# Designing a minibinder against an acyl dehydratase

The target is an acyl dehydratase from Eubacteriales, possibly one domain of it: MSEKVWNITKYAIAQYAQAVENLEPMYLNEKDAQQAGFETTIAPTSLCAQYQMFQDPQVKVPKGGVHTKQKMSFFKPIQAGDALTARTEVAEGTDAKGRLQITYTTTFTNQNGEVVCSGVMTNLVPGARK

The starting design is an 88-residue minibinder: MTERERNADNIVIVLPDDPDRDTGEDVVVTVEKSPDYPLSAVELLRAAAEIAALIALENSGHPVAARLLRRASRRVRRAADELKRALA

Structure prediction before any mutation:
């Protein structure tokens, strides 16, 4: 398993804030973030969920699969300049009806070795049986 | 309802099954924060709403588009706002 470093830029933060229509000053302007108690701009809290869903190469949902559950745990804010490492574990199982269930558990760690968030993504494949 | 029931270190949002996808399953979003996480319950609610919108976009199979994301986000935000109002 290889680990990919994801560098968090002010530009990427601003693009994401606009995409989710969460335009708080602390995401967009360093002075406003500093007035809120942060060193520099921070990302909207949900940022890692979009990475897990759309950018993580280990998350490969089979055709017909449906994302039915997402659990996110937040430990530290993500700020511009952070370098995150995403570590993903994949588990296959079945739901109560015998349908294929795939779970992706991702832990995001910053450049200081601190876990900033984790996400558990559950996908259901209704046409497949184990 | 008590103040502890309104204090959201942990939030669960259940969204109805998308009528364009017949899975028989609601979408469940759970968000939680550590006690020392510095952002408020309002930001946790926003994160839940944003995640639900991302799931709706992902499940739709359409390319990411501002209009589609904004529509899904508004439905989730209405549900979160109704819950917030009911807890106030």
């Amino acid at each position: 398993m290889s680990e990919k470093v994801w560098n968090i830029t002010k530009y990427a933060i601003a693009q994401y804030a606009q995409a989710v229509e969460n335009l708080e000053p602390m995401y967009l302007n360093e002075k406003d973030a500093q007035q809120a108690g942060f060193e520099t701009t921070i990302a909207p809290t949900s940022l890692c969920a979009q990475y897990q869903m759309f950018q993580d190469p280990q998350v490969k949902v089979p055709k017909g699969g449906v994302h039915t559950k997402q659990k996110m745990s937040f430990f530290k804010p993500i700020q511009a300049g952070d370098a995150l490492t995403a570590r993903t574990e994949v588990a296959e199982g079945t739901d109560a009806k015998g349908r294929l269930q795939i779970t992706y558990t991702t832990t995001f760690t910053n450049q200081n070795g601190e876990v900033v968030c984790s996400g558990v993504m559950t996908n259901l494949v209704p046409g497949a049986r184990k | 309802m008590t103040e502890r029931e309104r204090n959201a270190d942990n939030i669960v949002i259940v969204l109805p099954d998308d009528p364009d996808r017949d899975t028989g399953e609601d979408v469940v979003v759970t968000v939680e924060k550590s006690p020392d996480y510095p952002l408020s319950a309002v930001e946790l609610l926003r994160a839940a709403a944003e995640i639900a919108a991302l799931i709706a976009l992902e499940n739709s199979g359409h390319p990411v588009a501002a209009r589609l994301l904004r529509r899904a986000s508004r439905r989730v935000r209405r549900a979160a706002d109704e819950l917030k109002r009911a807890l106030a």

The site includes an exposed target strand running from V66 to F74, a neighboring helix carrying S46, M53 and F54, and a patch around V20, N22 and M26. Initially, the binder's second strand pairs with the target strand, while its second helix lies against the target helix.

All structures and changes in binding described here are computed, not measured. Every mutation is in the binder, and each candidate is made from, and compared with, the best design so far.

## 1. E32R and K33L

E32, on the second strand, forms a salt bridge with target K71. The loop residue K33 only grazes target F74.

The pair is predicted to be harmful. L33 now contacts F74, and R32 keeps its backbone pairing but loses the salt bridge. A positive charge beside K71 may be unfavorable, though either mutation could be responsible.

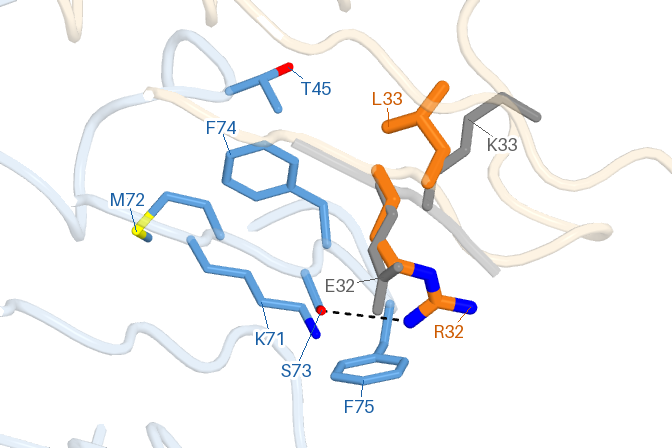
E32R and K33L near target K71, S73 and F74, with old side chains gray, new ones orange and target residues blue. The close-ups each come from a single predicted structure, whose polar contacts are dashed; a bond that most other predictions lack is treated as absent in the text.

## 2. D20E and E58H

D20 sits in a loop with no lasting target contact. E58, on the second helix, touches target M53 and F54 and hydrogen-bonds to target H67.

Binding is expected to stay about the same. H58 preserves those contacts, reaches target M121 and hydrogen-bonds to the M53 backbone, while E20 stays free. The extra contacts bring no evident benefit.

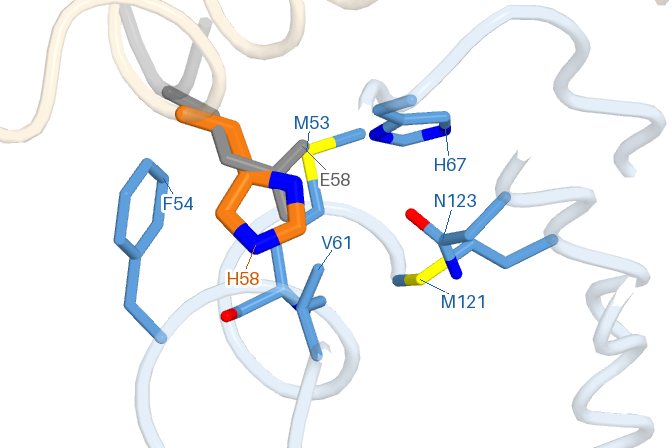
E58H among target M53, F54, H67 and M121.

## 3. E50D

E50, on the second helix, rests against target V20 and hydrogen-bonds to target N22 and S46.

This candidate outperforms the start in silico and becomes the best design so far. D50 has the same partners, so its contacts do not explain the gain. Perhaps the shorter side chain holds its carboxylate in place with less loss of freedom.

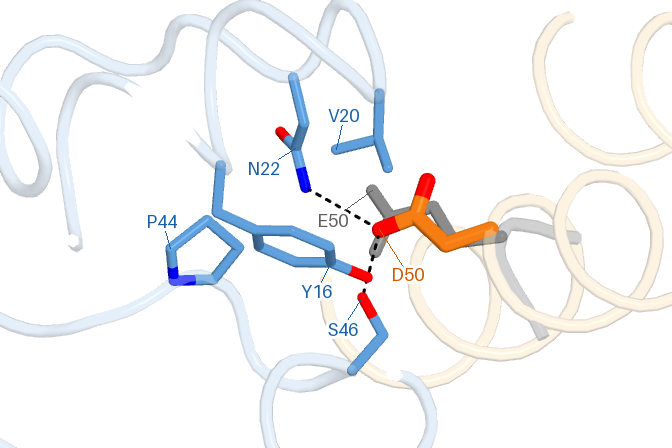
E50D beside target V20, N22 and S46.

## 4. E32V

Besides bridging to target K71, E32 hydrogen-bonds to target S73 and pairs with the backbone of target M72 and F74.

The mutation is predicted to be harmless but no help, and is left behind. V32 retains only the backbone pairing. The salt bridge therefore looks dispensable, although valine's preference for strands may offset its loss.

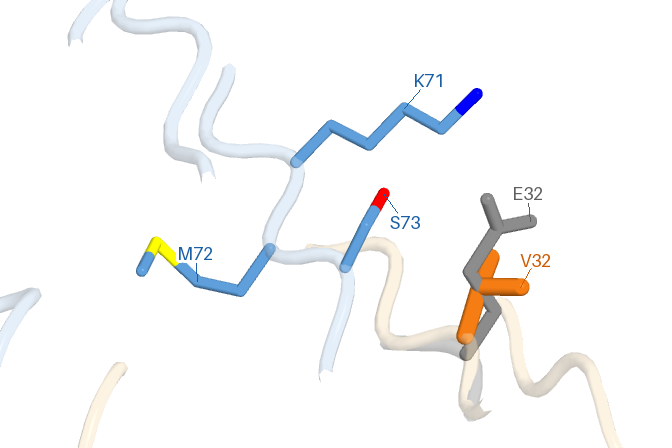
E32V opposite target K71, M72 and S73.

## 5. R21K, V28S, T30E and Y37G

The loop residue R21 touches target V66 and the H67 backbone. V28 and T30 pair with the target strand, and Y37, in another loop, covers target F74 through P77.

By the model, this candidate is about as likely to bind as the best design so far, which stays. K21 and G37 lose their contacts, the strand pairing survives, and E30 gains a salt bridge with target K71. Gains and losses may cancel.

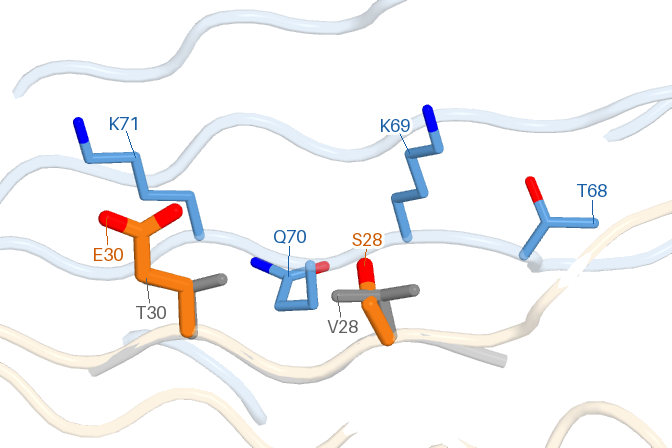
T30E and V28S along target T68 through K71.

## 6. E32D and D50E

E32 engages target K71 and S73, while D50 hydrogen-bonds to target N22 and S46.

The candidate underperforms in silico, although both replacements keep the same contacts. D50E undoes the earlier improvement, making it the likelier cause, but aspartate is also a poor strand former.

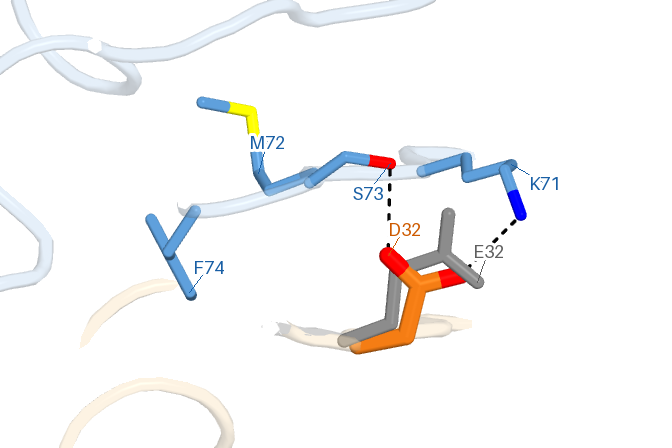
E32D opposite target K71 through F74.

## 7. V31A

V31, on the second strand, leans on target F74.

Trimming it is expected to hurt. A31 only brushes F74 and target M72, and binder D50 loses contact with target S46. Alanine probably leaves a hydrophobic gap beside the aromatic ring.

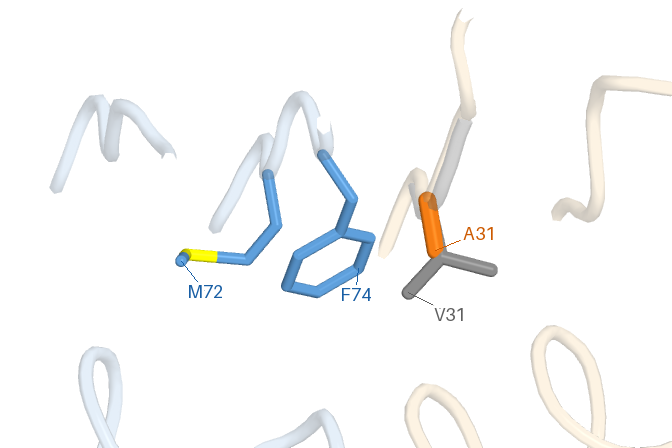
V31A beside target M72 and F74.

## 8. V28D and D50T

V28 pairs with the backbone of target T68 and Q70. D50 hydrogen-bonds to target N22 and S46.

The result is less likely to bind, by the model. D28 still pairs, but T50 loses the hydrogen bonds. Either that loss or aspartate's poor fit to a strand could account for the decline.

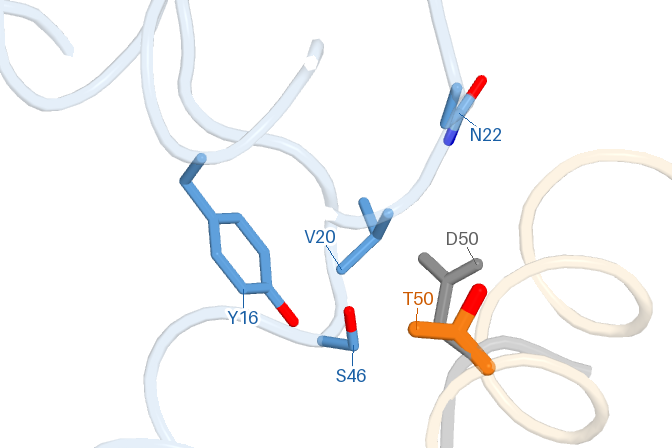
D50T near target V20, N22 and S46.

## 9. E32T

The side chain of E32 reaches target K71 and S73.

Threonine performs about the same in silico and is not adopted. Like valine, it keeps only the backbone bonds to target M72 and F74, suggesting that strand pairing matters more here than the salt bridge.

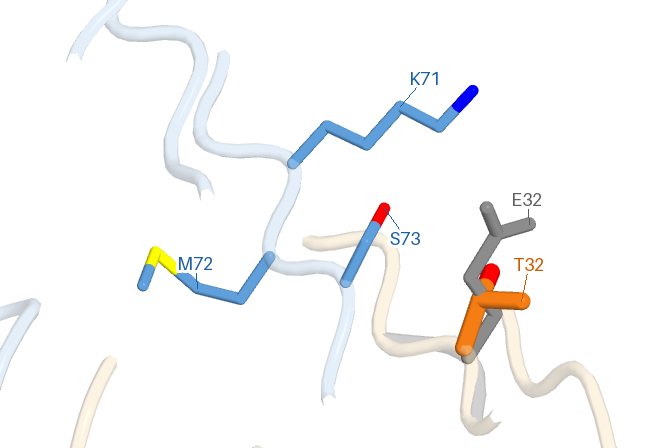
E32T opposite target K71, M72 and S73.

## 10. R77I

R77, on the third helix, forms a salt bridge with target E21.

The change is predicted to be harmful. I77 makes no lasting contact, and binder D50 loses its hydrogen bond to target N22. A branched hydrophobic residue may suit this polar edge, and the helix itself, poorly.

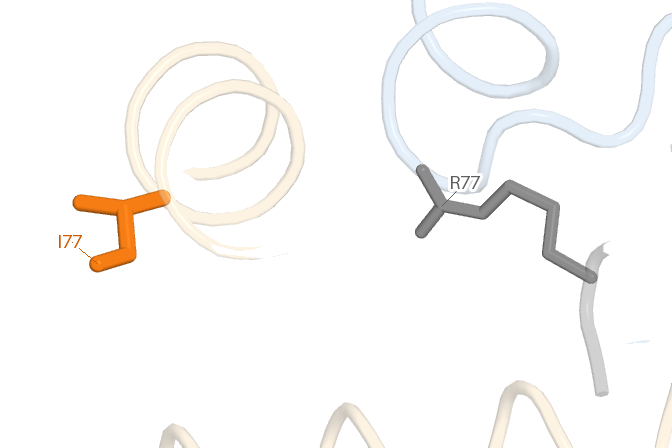
R77I, with the old binder laid onto the new pose and no target residue close enough to draw.

## 11. S34T and L44A

The loop residue S34 bonds to the backbone of target F74 and touches target F75. L44, on the second helix, sits against F74.

Together, the mutations are expected to hurt. T34 keeps serine's contacts, whereas A44 no longer reaches the target. Lost packing around F74 is the likelier explanation, echoing V31A, though neither mutation is tested alone.

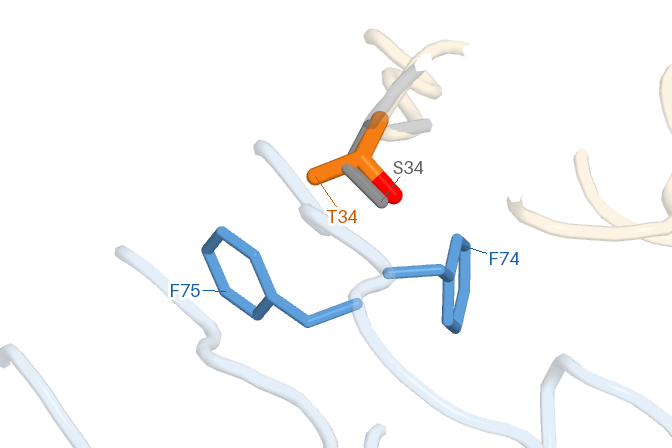
S34T beside target F74 and F75.

## 12. D9N and N10H

D9 and N10 lie on the binder's first strand, and neither has a lasting target contact.

The pair is predicted to be helpful and is carried forward with E50D. Neither new residue touches the target, so direct contacts do not explain the gain. Elsewhere, binder R46 picks up a salt bridge with target E24.

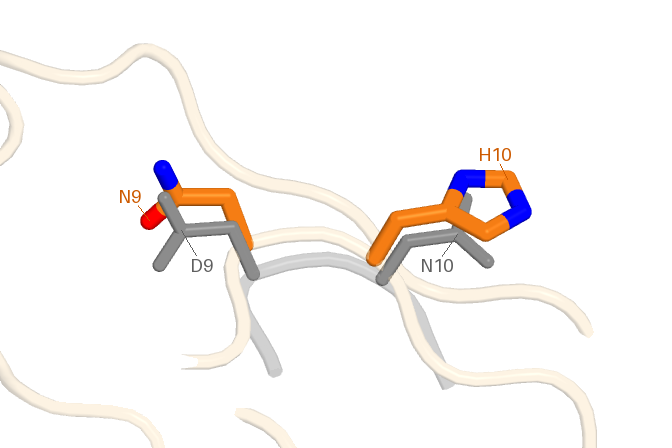
D9N and N10H, with no target residue close enough to draw.

## 13. R21V, S34A, Y37F and R77K

R21 touches target V66, and S34 bonds to the backbone of target F74. Y37 covers target F74 through P77, while R77 now hydrogen-bonds to the backbone of target V20.

This candidate is more likely to bind, by the model, and all four mutations are kept. F37 preserves the aromatic packing, but V21, A34 and K77 make no lasting contacts.

The pose shifts: the binder's first strand replaces the second along the target strand, bringing N9 and H10 into the interface. Binder R4 and A8 also reach target F75. This rearrangement may explain the gain, but no single mutation can be credited.

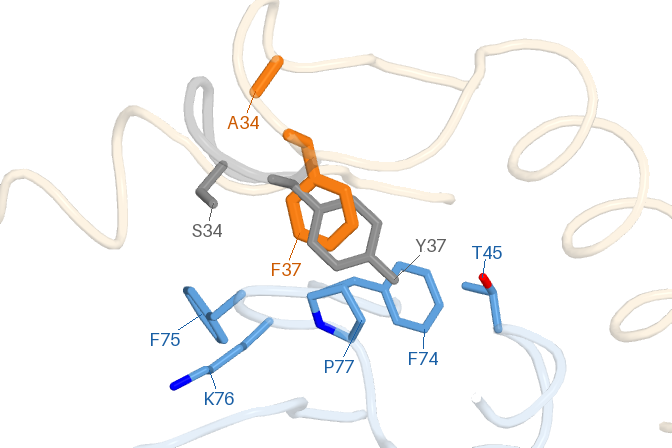
Y37F and S34A near target F74 through P77.

## 14. R4P, L15Y, D17N and L44M

R4, on the first helix, touches target F75 and V115. In the loop after the first strand, L15 pairs with target T68, and D17 forms salt bridges with target K97 and R99. L44 contacts target F74.

The candidate underperforms badly in silico. All four positions lose contact, and the pose shifts back toward second-strand pairing. Proline may disrupt the helix, and asparagine cannot form salt bridges, but the individual effects cannot be separated.

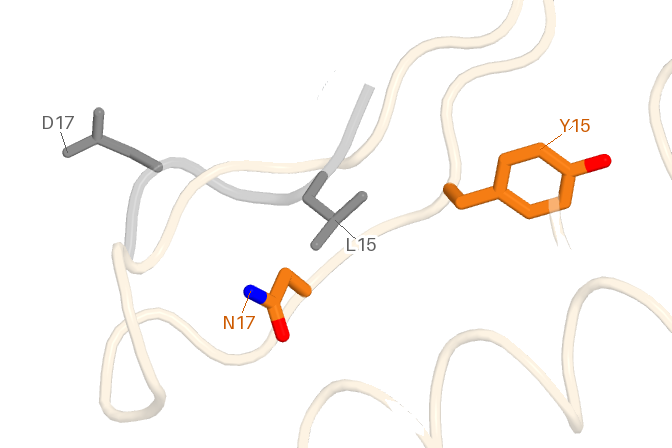
D17N and L15Y, with the old binder laid onto the new pose and no target residue close enough to draw.

## 15. V14E and E58H

V14, on the first strand, touches target K69. E58 contacts target M53, F54 and H67.

The model sees essentially no difference, so neither mutation is kept. E14 touches K69 without forming a salt bridge. H58 adds target V61, M121 and the M53 backbone, again without evident benefit.

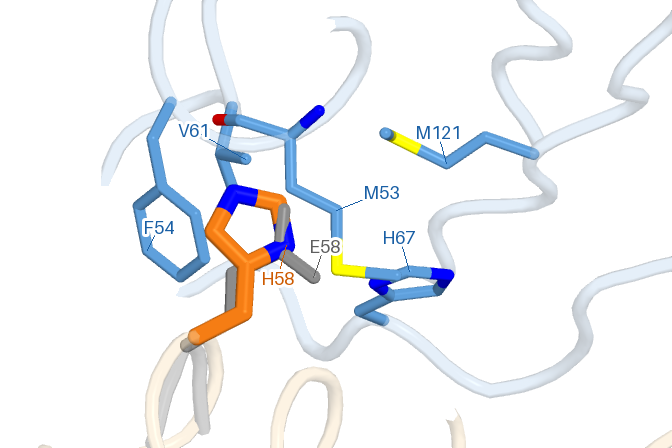
E58H among target M53, F54, V61, H67 and M121.

## 16. I11F

I11, on the first strand, pairs with the backbone of target M72 and presses against target F74.

This single mutation is predicted to be very harmful. F11 has no lasting target contact, the pose shifts, and binder R4 and A8 leave target F75. The ring is probably too bulky for the space isoleucine fills.

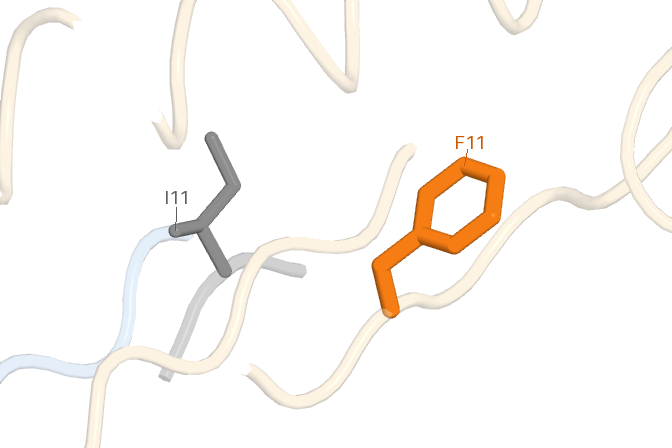
I11F, with the old binder laid onto the new pose and no target residue close enough to draw.

## 17. V14H and E58H

V14 lies against target K69, and E58 hydrogen-bonds to target H67 beside M53 and F54.

These mutations are expected neither to help nor to hurt, and the best design so far stands. H14 keeps the K69 contact, and H58 again reaches target M121. Both positions appear tolerant of the replacements tried.

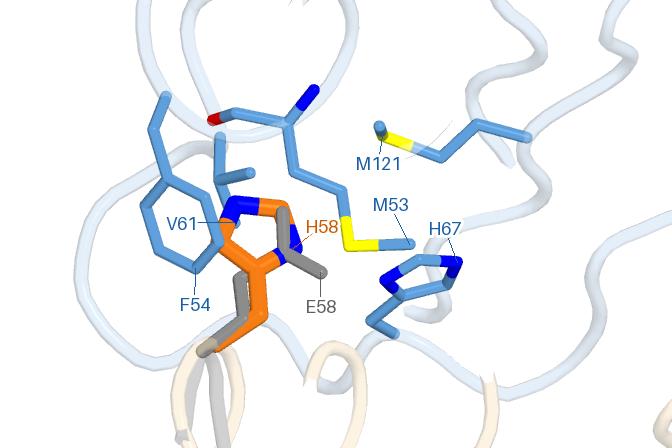
E58H near target M53, F54, H67 and M121.

## 18. F37L

F37 spreads across target F74, F75, K76 and P77.

Leucine is predicted to be harmless, with no advantage, so phenylalanine stays. L37 touches only F75, suggesting that the broader aromatic contact is optional.

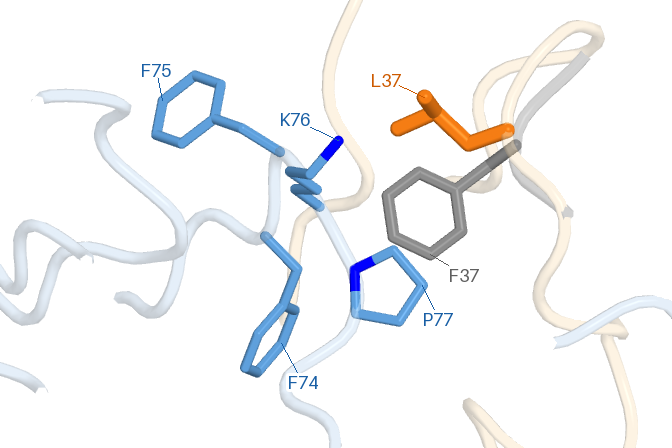
F37L beside target F74 through P77.

## What this target wants from a binder

The best design overall is candidate 13, which carries D9N, N10H, R21V, S34A, Y37F, E50D and R77K. It far outperforms the start in silico, and its interface is predicted with confidence.

Its sequence is: MTERERNANHIVIVLPDDPDVDTGEDVVVTVEKAPDFPLSAVELLRAAADIAALIALENSGHPVAARLLRRASRRVKRAADELKRALA

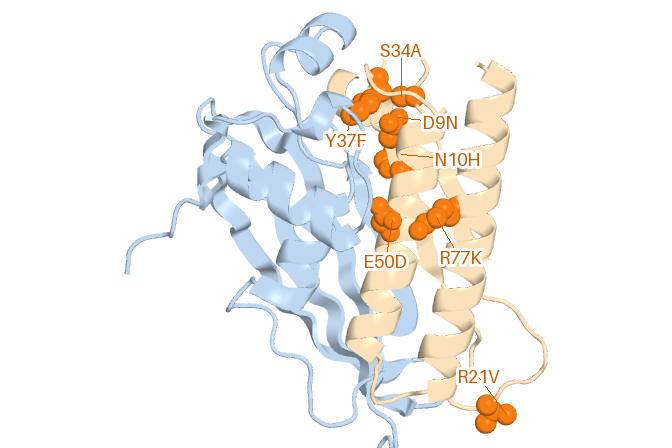
The final complex, with the target pale blue, the binder pale orange and side chains that differ from the start as orange spheres.

The predictions favor a binder strand paired with target T68 through F74, here through binder N9, I11, I13 and L15. They also favor well-fitted aliphatic side chains around target F74: isoleucine at binder position 11, probably leucine at 44 and, in the earlier pose, valine at 31.

In the final model, binder I51, L54, I55 and L57 supply hydrophobic packing around target A49, M53 and F54, though none is tested by mutation. Acidic binder D17 meets target K97 and R99. Aspartate is favored over glutamate at binder position 50 in the earlier pose, but has no lasting contact in the final one. Binder positions 14, 37 and 58 accept some variety.

The predictions argue against an aromatic ring at binder position 11 and against shrinking the side chains that meet target F74. Extra contacts alone do not reliably improve predicted binding.